Tuning a minibinder against a Ktedonobacterales methyltransferase domain

The target was a methyltransferase domain-containing protein from the bacterial order Ktedonobacterales, possibly just one domain of the full protein. The site was largely helical, with aromatic and aliphatic side chains lying among charged ones and a few loop residues nearby.

Target sequence: MHGNSHHHPQSSKPDLSSTQGHVLNMGWRYDLLLWFMNLQSRGELKQVQRKIMDLAQFQPGEAVLDVGCGTGSMTQLIGQCVGVTGTIYGLDPGPKQIARAQAKANQSGLSITYQVGVIEHLPYPDQSFDVVLSTFMMHVLPDNVKQQGLAEIVRVLKPGGRVIIVDFKRPESSAQPSEKPEHTGPWKSGVQDQPGFLQAAGFSGIESGEIATRSNKLPEIGYAIGSRLI

Starting binder, 87 residues: GDDDDDDDPEEVREAGRYIVRRIREMVIAATGEPYDPDDVVLGPPFEEDPNGDLLMIVIIYTPNAVYRFDVYVSEDADVRIIIRRIR

Predicted structure:
């Protein structure tokens, strides 16, 4: 029974002009959603995670930041890859996401530093990381927040460091009808926009491409990579 | 090994299997036949119910109809499923 007579938090509308307006804060239920997505894609979601790891080429000893880490699924894979000599941070604006990610890391004995925070204000010193990874989060952000976030990523990367962005592609407006009746969401942006944002933020050596998927159960996925030279 | 029972926490697997079983029972009640959620199509990405529940949209295609299941999951793992025929 709810006690509605007490001073409980009100249901305020999220501010969609900032990262805080786009927070997914589901905790363990986010892992449930991922379970269903992997089931529906017949295991391809986990295969995509492996392809991201192959793309990123994390090395033992690297310092890595996973921005928008959710409940830590990719962050744990990175931690296993860079080993005890590496430094792994995960950041997400959802407190329940971070609490869940920390609990999973504790259970598996991985040493990962998780923090609640937003991309437009990274709580880290200048030149702290060799690699910043962002997966499946940038497309939900307004352009000005993407710009602010990329400026922060440049700041926290070491010279010679790199950013890796993996995200959904905007759907083509043409022609093959999806057999999925609900797959018509109003994606205003996609990973196709990231090379331009990276260039505007001052990254060099920008490359982009696709991550191949075998099924039509997942949206198309691409990547953009940029380097901080100076 | 047992990669199928791999990295997913037990409470996630239990909730997921329960939801799949309930959907199967509901489609049998509606059609007289079992249809697997393997014909599931997820709807628009990641909408939360205003009451704080997770909303997942599951669709089952049958030869004669399309059924939509709105699956609401609370933080306390209470599950509510609403079936609609949409075609």
């Amino acid at each position: 029974m709810h006690g509605n007579s007490h001073h409980h938090p009100q249901s305020s509308k999220p501010d969609l002009s900032s990262t805080q307006g786009h927070v997914l804060n589901m905790g363990w239920r986010y892992d449930l959603l991922l379970w269903f997505m992997n089931l529906q894609s017949r295991g391809e979601l986990k295969q995509v995670q492996r392809k991201i790891m192959d793309l990123a080429q994390f090395q033992p000893g690297e310092a890595v930041l996973d921005v928008g880490c959710g409940t830590g699924s990719m962050t744990q894979l990175i931690g296993q890859c860079v080993g005890v000599t590496g430094t792994i941070y995960g950041l997400d604006p959802g407190p329940k996401q971070i609490a869940r990610a920390q609990a999973k890391a504790n259970q598996s004995g991985l040493s990962i530093t998780y923090q609640v925070g937003v991309i437009e204000h990274l709580p880290y010193p200048d030149q702290s990381f060799d690699v910043v990874l962002s997966t499946f989060m940038m497309h939900v952000l307004p352009d000005n927040v993407k710009q602010q976030g990329l400026a922060e990523i440049v700041r926290v990367l070491k010279p010679g460091g790199r950013v890796i962005i993996v995200d959904f592609k905007r759907p083509e407006s043409s022609a093959q009808p999806s057999e999925k009746p609900e797959h018509t969401g109003p994606w205003k942006s996609g990973v196709q926009d990231q090379p331009g944002f990276l260039q505007a933020a001052g990254f060099s050596g920008i490359e982009s491409g696709e991550i191949a998927t075998r099924s039509n159960k997942l949206p198309e996925i691409g990547y953009a990579i940029g380097s901080r030279l100076i | 090994g047992d990669d199928d029972d791999d990295d997913d926490p037990e409470e996630v697997r239990e909730a997921g299997r329960y939801i799949v079983r309930r959907i199967r029972e509901m489609v049998i009640a509606a059609t007289g036949e079992p249809y697997d959620p393997d014909d599931v199509v997820l709807g628009p990405p990641f909408e939360e119910d205003p009451n704080g529940d997770l909303l997942m949209i599951v669709i089952i295609y049958t030869p004669n109809a399309v059924y939509r299941f709105d699956v609401y999951v609370s933080e306390d793992a209470d599950v509510r499923i609403i079936i609609r025929r949409i075609r």

Every structure and binding outcome described here was computed, not measured. A script chose one change per trial and applied it to the incumbent, the best design up to that point.

The first trial, E75R, replaced a binder loop glutamate that formed salt bridges with the target's Arg29 and Lys96 and a backbone hydrogen bond with its Trp28. Predicted binding was far weaker, and the binder could no longer be placed reliably. Putting a positive charge beside two others probably turned attraction into repulsion.

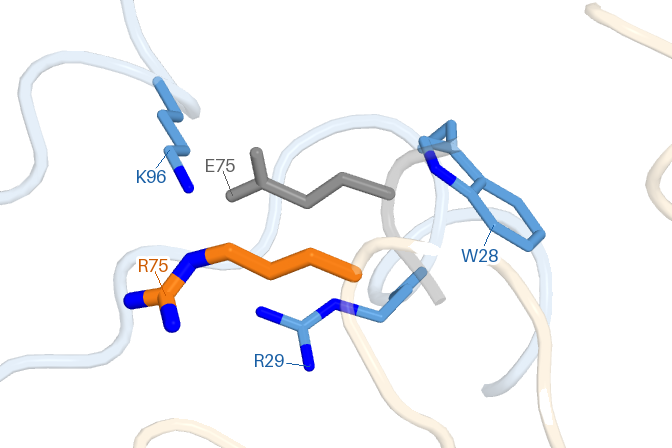
E75R near target Trp28, Arg29 and Lys96, with the old side chain gray, the new one orange and target residues blue, as in all the close-ups. Only one of the repeated predictions is pictured each time, with dashes for its possible hydrogen bonds; a bond that most other predictions lack is treated as absent in the text.

In the second trial, M56L altered the binder's second strand, where methionine rested against target Leu32, Leu33 and Phe36. The modelled interaction stayed about as strong. The binder settled differently and leucine kept only Phe36, suggesting that another hydrophobic residue could serve here without reaching as far.

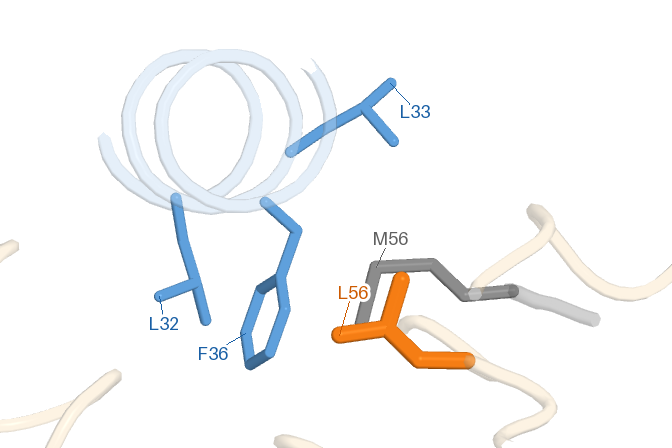
M56L with target Leu32, Leu33 and Phe36.

Next came V12Y, in the binder's second helix, where valine nestled among target Asp31, Leu32 and Trp35. This change was expected to reduce affinity. Tyrosine added a contact with Trp28, but the binder moved: its Asp8 lost target Trp35 and Lys46, and its Glu11 lost target Arg100. The ring was probably too bulky to fit without displacing its neighbors.

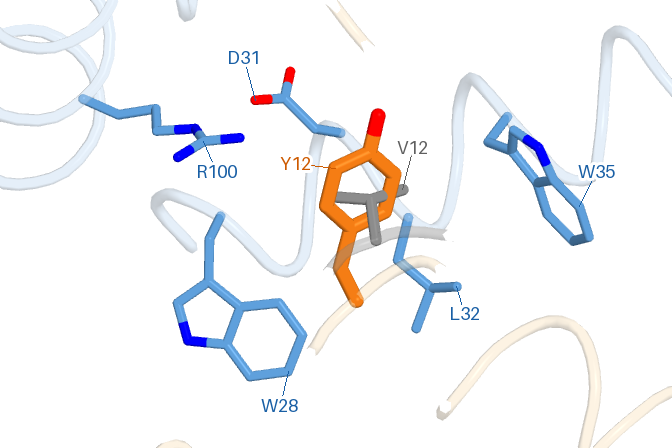
V12Y among target Trp28, Asp31, Leu32, Trp35 and Arg100.

V41T put a hydroxyl into the binder's first strand, at a valine that only grazed target Gln40. Predicted binding was essentially unchanged. With the binder repositioned, threonine brushed target Glu182 instead. Neither small side chain seemed to engage much surface.

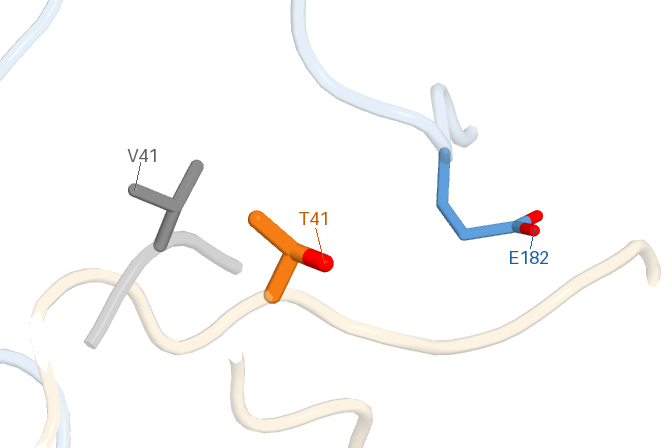
V41T near target Glu182, with the old binder superimposed on the new pose.

V41W gave the same valine, with its faint contact to target Gln40, a large aromatic replacement. The modelled interaction got stronger. Tryptophan lay against target Lys180, Pro181 and Lys217, while the binder adjusted its position and its Met56 let go of target Leu32. The broad ring likely reached surface that valine and threonine were too short to cover. This design became the incumbent, and later trials carried Trp41.

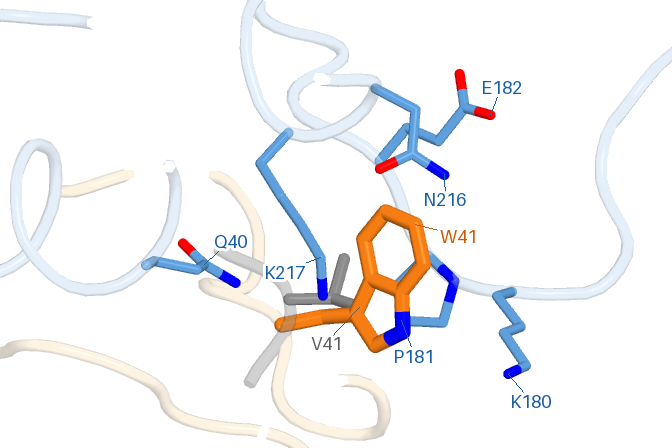
V41W with target Gln40, Lys180, Pro181, Glu182, Asn216 and Lys217.

Near the binder's N-terminus, D3P changed a first-helix aspartate that made only passing contact with target Arg50. It was expected to neither help nor hurt. Proline found no lasting partner, and the binder moved, breaking a salt bridge between its Asp7 and target Lys46. Position 3 appeared to contribute little.

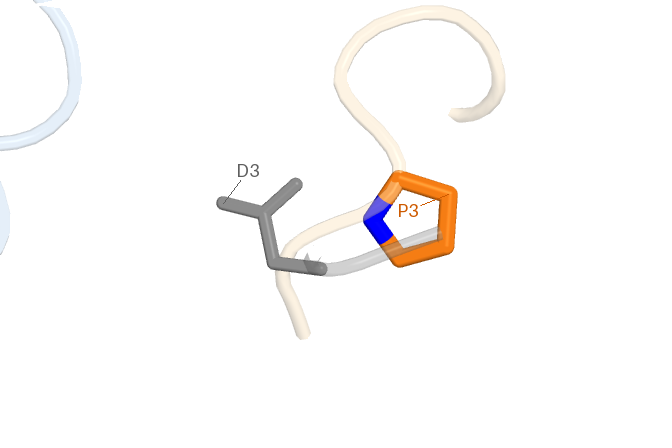
D3P, with the old binder superimposed on the new pose and no target residue near enough to draw.

D38A trimmed a binder loop aspartate that paired with target Arg42 and made a backbone hydrogen bond to target Lys217. Predicted binding was weaker. Alanine kept the hydrogen bond but could not form the salt bridge. The binder also reseated, so that its Val40 and Trp41 left Lys217 and its Asp39 paired with that lysine. The charge at position 38 may have helped hold this region in place.

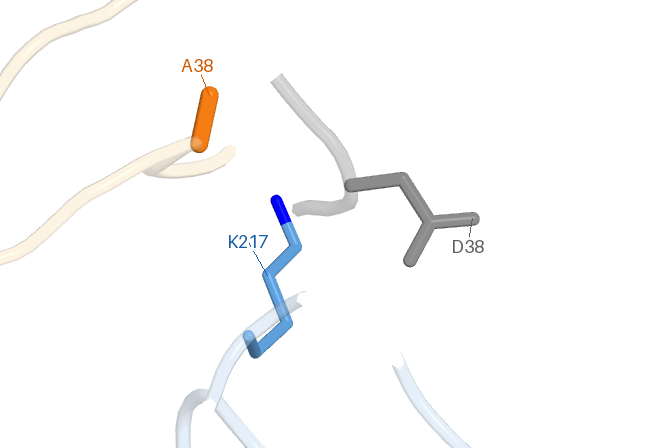
D38A beside target Lys217, with the old binder superimposed on the new pose.

Back in the binder's second helix, A15T enlarged an alanine that sat against target Trp28 and Leu32. Expected affinity hardly moved. Threonine kept both contacts, and binder Pro44 picked up target Pro181. There was apparently room for a little more bulk, but no clear reward for it.

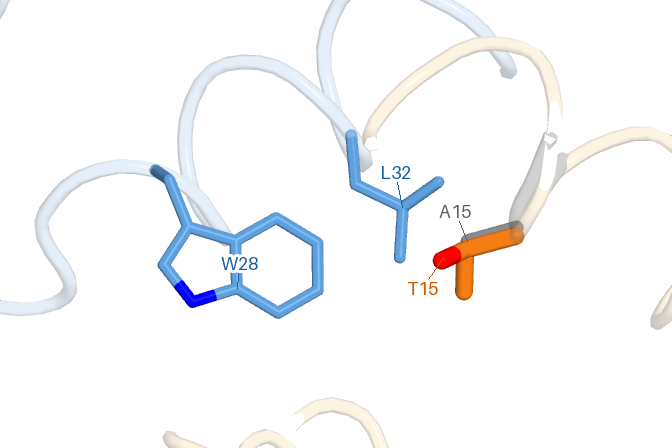
A15T against target Trp28 and Leu32.

L42R introduced a charge into the binder's first strand, where leucine contacted target Phe36, Met37 and Gln40 and made a backbone hydrogen bond to Gln40. The change was expected to hurt. Arginine merely skimmed Gln40, and binder Val40 and Trp41 lost their hold on target Lys217. A charged side chain was presumably a poor match for the oily surface leucine had covered.

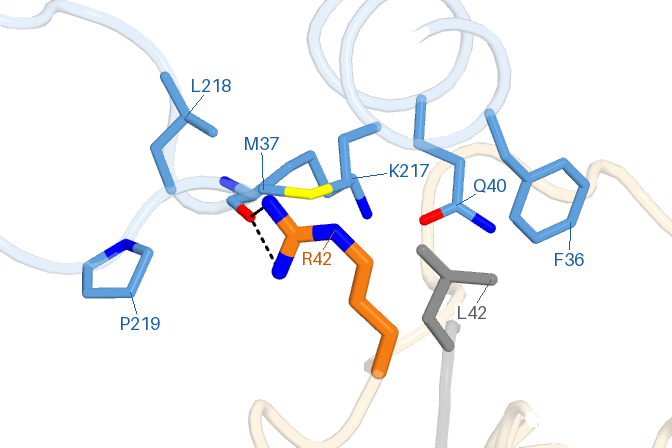
L42R with target Phe36, Met37, Gln40, Lys217, Leu218 and Pro219.

G16A added a methyl group to a glycine in the binder's second helix that lightly touched target Leu32, Trp35 and Phe36. The modelled interaction got much weaker. Alanine pressed against Trp35 and Phe36, and binder Trp41 gained target Asn216, but binder Val20 lost Trp35 and binder Asp7 lost target Lys46. The helix probably needed to approach so closely here that even a methyl acted as a wedge.

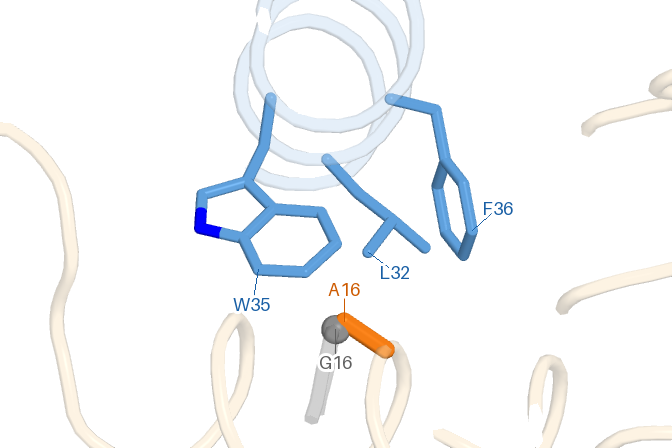
G16A facing target Leu32, Trp35 and Phe36.

D8E lengthened a binder loop aspartate that leaned on target Trp35 and formed a salt bridge with target Lys46. Predicted binding remained about the same. Glutamate made only glancing contact with target Asp31 and Trp35 and gave up the salt bridge, so that pairing seemed dispensable.

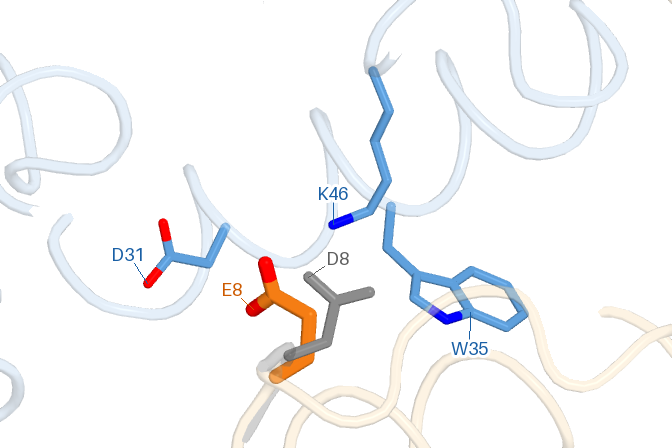
D8E near target Asp31, Trp35 and Lys46.

One residue earlier in the binder loop, D7N neutralized an aspartate that also paired with target Lys46. This was expected to reduce affinity. Asparagine made no persistent contact, and the binder changed position. Lost charge attraction was a plausible cause, though not a complete one, since the same bridge had broken in D3P without a penalty.

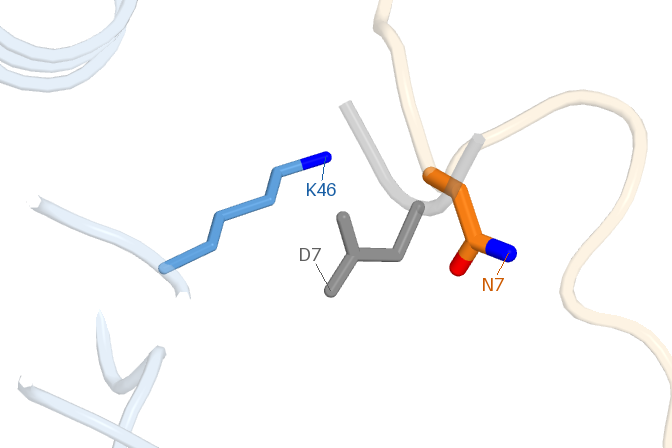
D7N with target Lys46.

I19S placed a small polar residue in the binder's second helix, where isoleucine met target Phe36. Predicted binding was much weaker, and no trustworthy arrangement of the complex emerged. Serine could probably replace neither the hydrophobic cover on Phe36 nor any support isoleucine gave the binder's own fold.

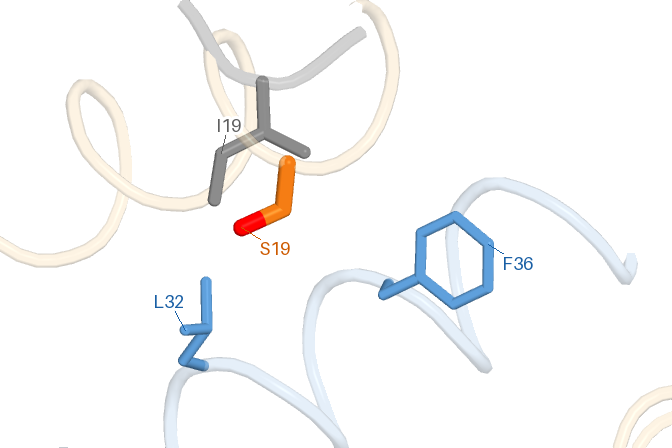
I19S with target Leu32 and Phe36.

F46Y added a hydroxyl to a binder loop phenylalanine that rested on target Leu33. The modelled interaction got weaker. Tyrosine held no consistent contact, and as the binder moved, its Asp38 lost target Arg42 and its Val40 and Trp41 lost target Lys217. New contacts from binder Asp39 and Val40 did not compensate. The hydroxyl may have been unwelcome on the nonpolar surface around Leu33.

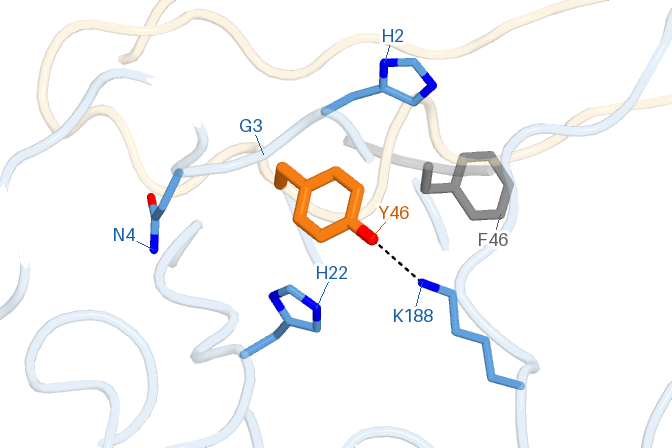
F46Y with target His2, Gly3, Asn4, His22 and Lys188, with the old binder superimposed on the new pose.

E75D shortened the binder glutamate that bridged target Arg29 and Lys96 and hydrogen-bonded through the backbone to target Trp28. Expected affinity was little changed. Aspartate preserved those polar interactions, losing only the close packing with Lys96. Together with E75R, this suggested that negative charge mattered more than length.

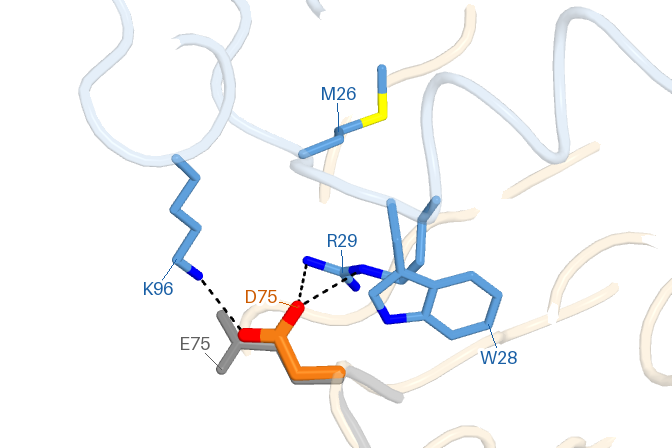
E75D with target Met26, Trp28, Arg29 and Lys96.

V73D put an acid in the binder's third strand, where valine fitted against target Trp28, Arg29 and Leu32 and made a backbone hydrogen bond to Arg29. It was expected to hurt badly. Aspartate formed a salt bridge with Arg29 but lost the original contacts. The binder was displaced, its Leu54 leaving target Met26 and Arg29 and its Glu11 leaving target Arg100. The new charge pair likely could not repay the lost hydrophobic fit.

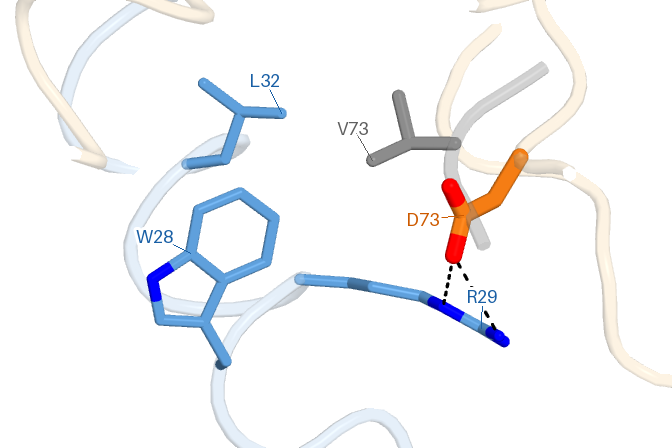
V73D beside target Trp28, Arg29 and Leu32.

E11D shortened a glutamate in the binder's second helix that formed a salt bridge with target Arg100. The change was expected to enhance affinity. Aspartate kept the bridge, while binder Trp41 lost target Pro181, so the contacts did not explain the gain. This design became the incumbent.

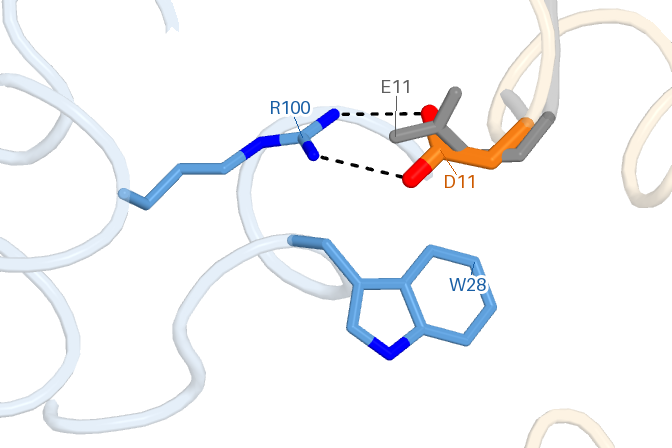
E11D with target Trp28 and Arg100.

That design, carrying V41W and E11D, was the best overall. Its predicted binding was far stronger than the starting binder's, and its interface was modelled with confidence.

Final binder: GDDDDDDDPEDVREAGRYIVRRIREMVIAATGEPYDPDDVWLGPPFEEDPNGDLLMIVIIYTPNAVYRFDVYVSEDADVRIIIRRIR

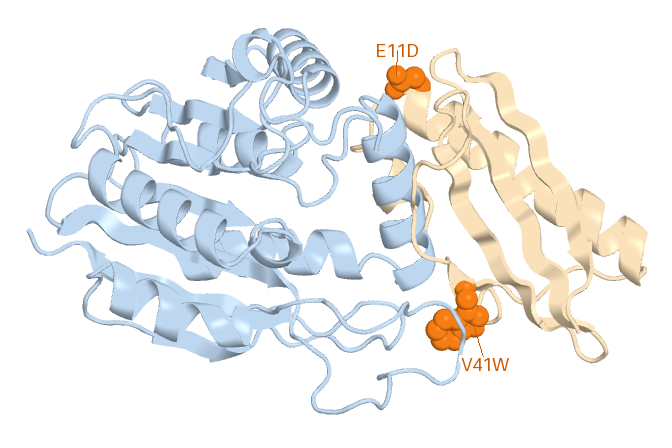
The final complex, with the target pale blue, the binder pale orange and the side chains that differ from the start as orange spheres.

Above all, the predictions favored a close hydrophobic fit along the target helix bearing Trp28, Leu32, Leu33, Trp35 and Phe36. On the binder, that meant a compact valine at 12, glycine at 16, a small residue at 15, and nonpolar side chains at 19, 42, 56 and 73. Phenylalanine was preferred to tyrosine at 46, although it was not among the final model's main contacts. Binder Val20 and Leu54 also lined the interface but went untested. At 41, a large aromatic reaching target Lys217 did better than either small side chain.

Around that core, the predictions favored binder acids facing the target's positive charges: aspartate at 11 for Arg100, aspartate at 38 for Arg42, and either acid at 75 for Arg29 and Lys96. Aspartate also beat asparagine at 7, though its bridge to target Lys46 was not a consistent feature. They disfavored extra bulk at 12 or 16, a positive charge at 75, and polar or charged replacements at 19, 42 or 73, even when the replacement offered a new salt bridge.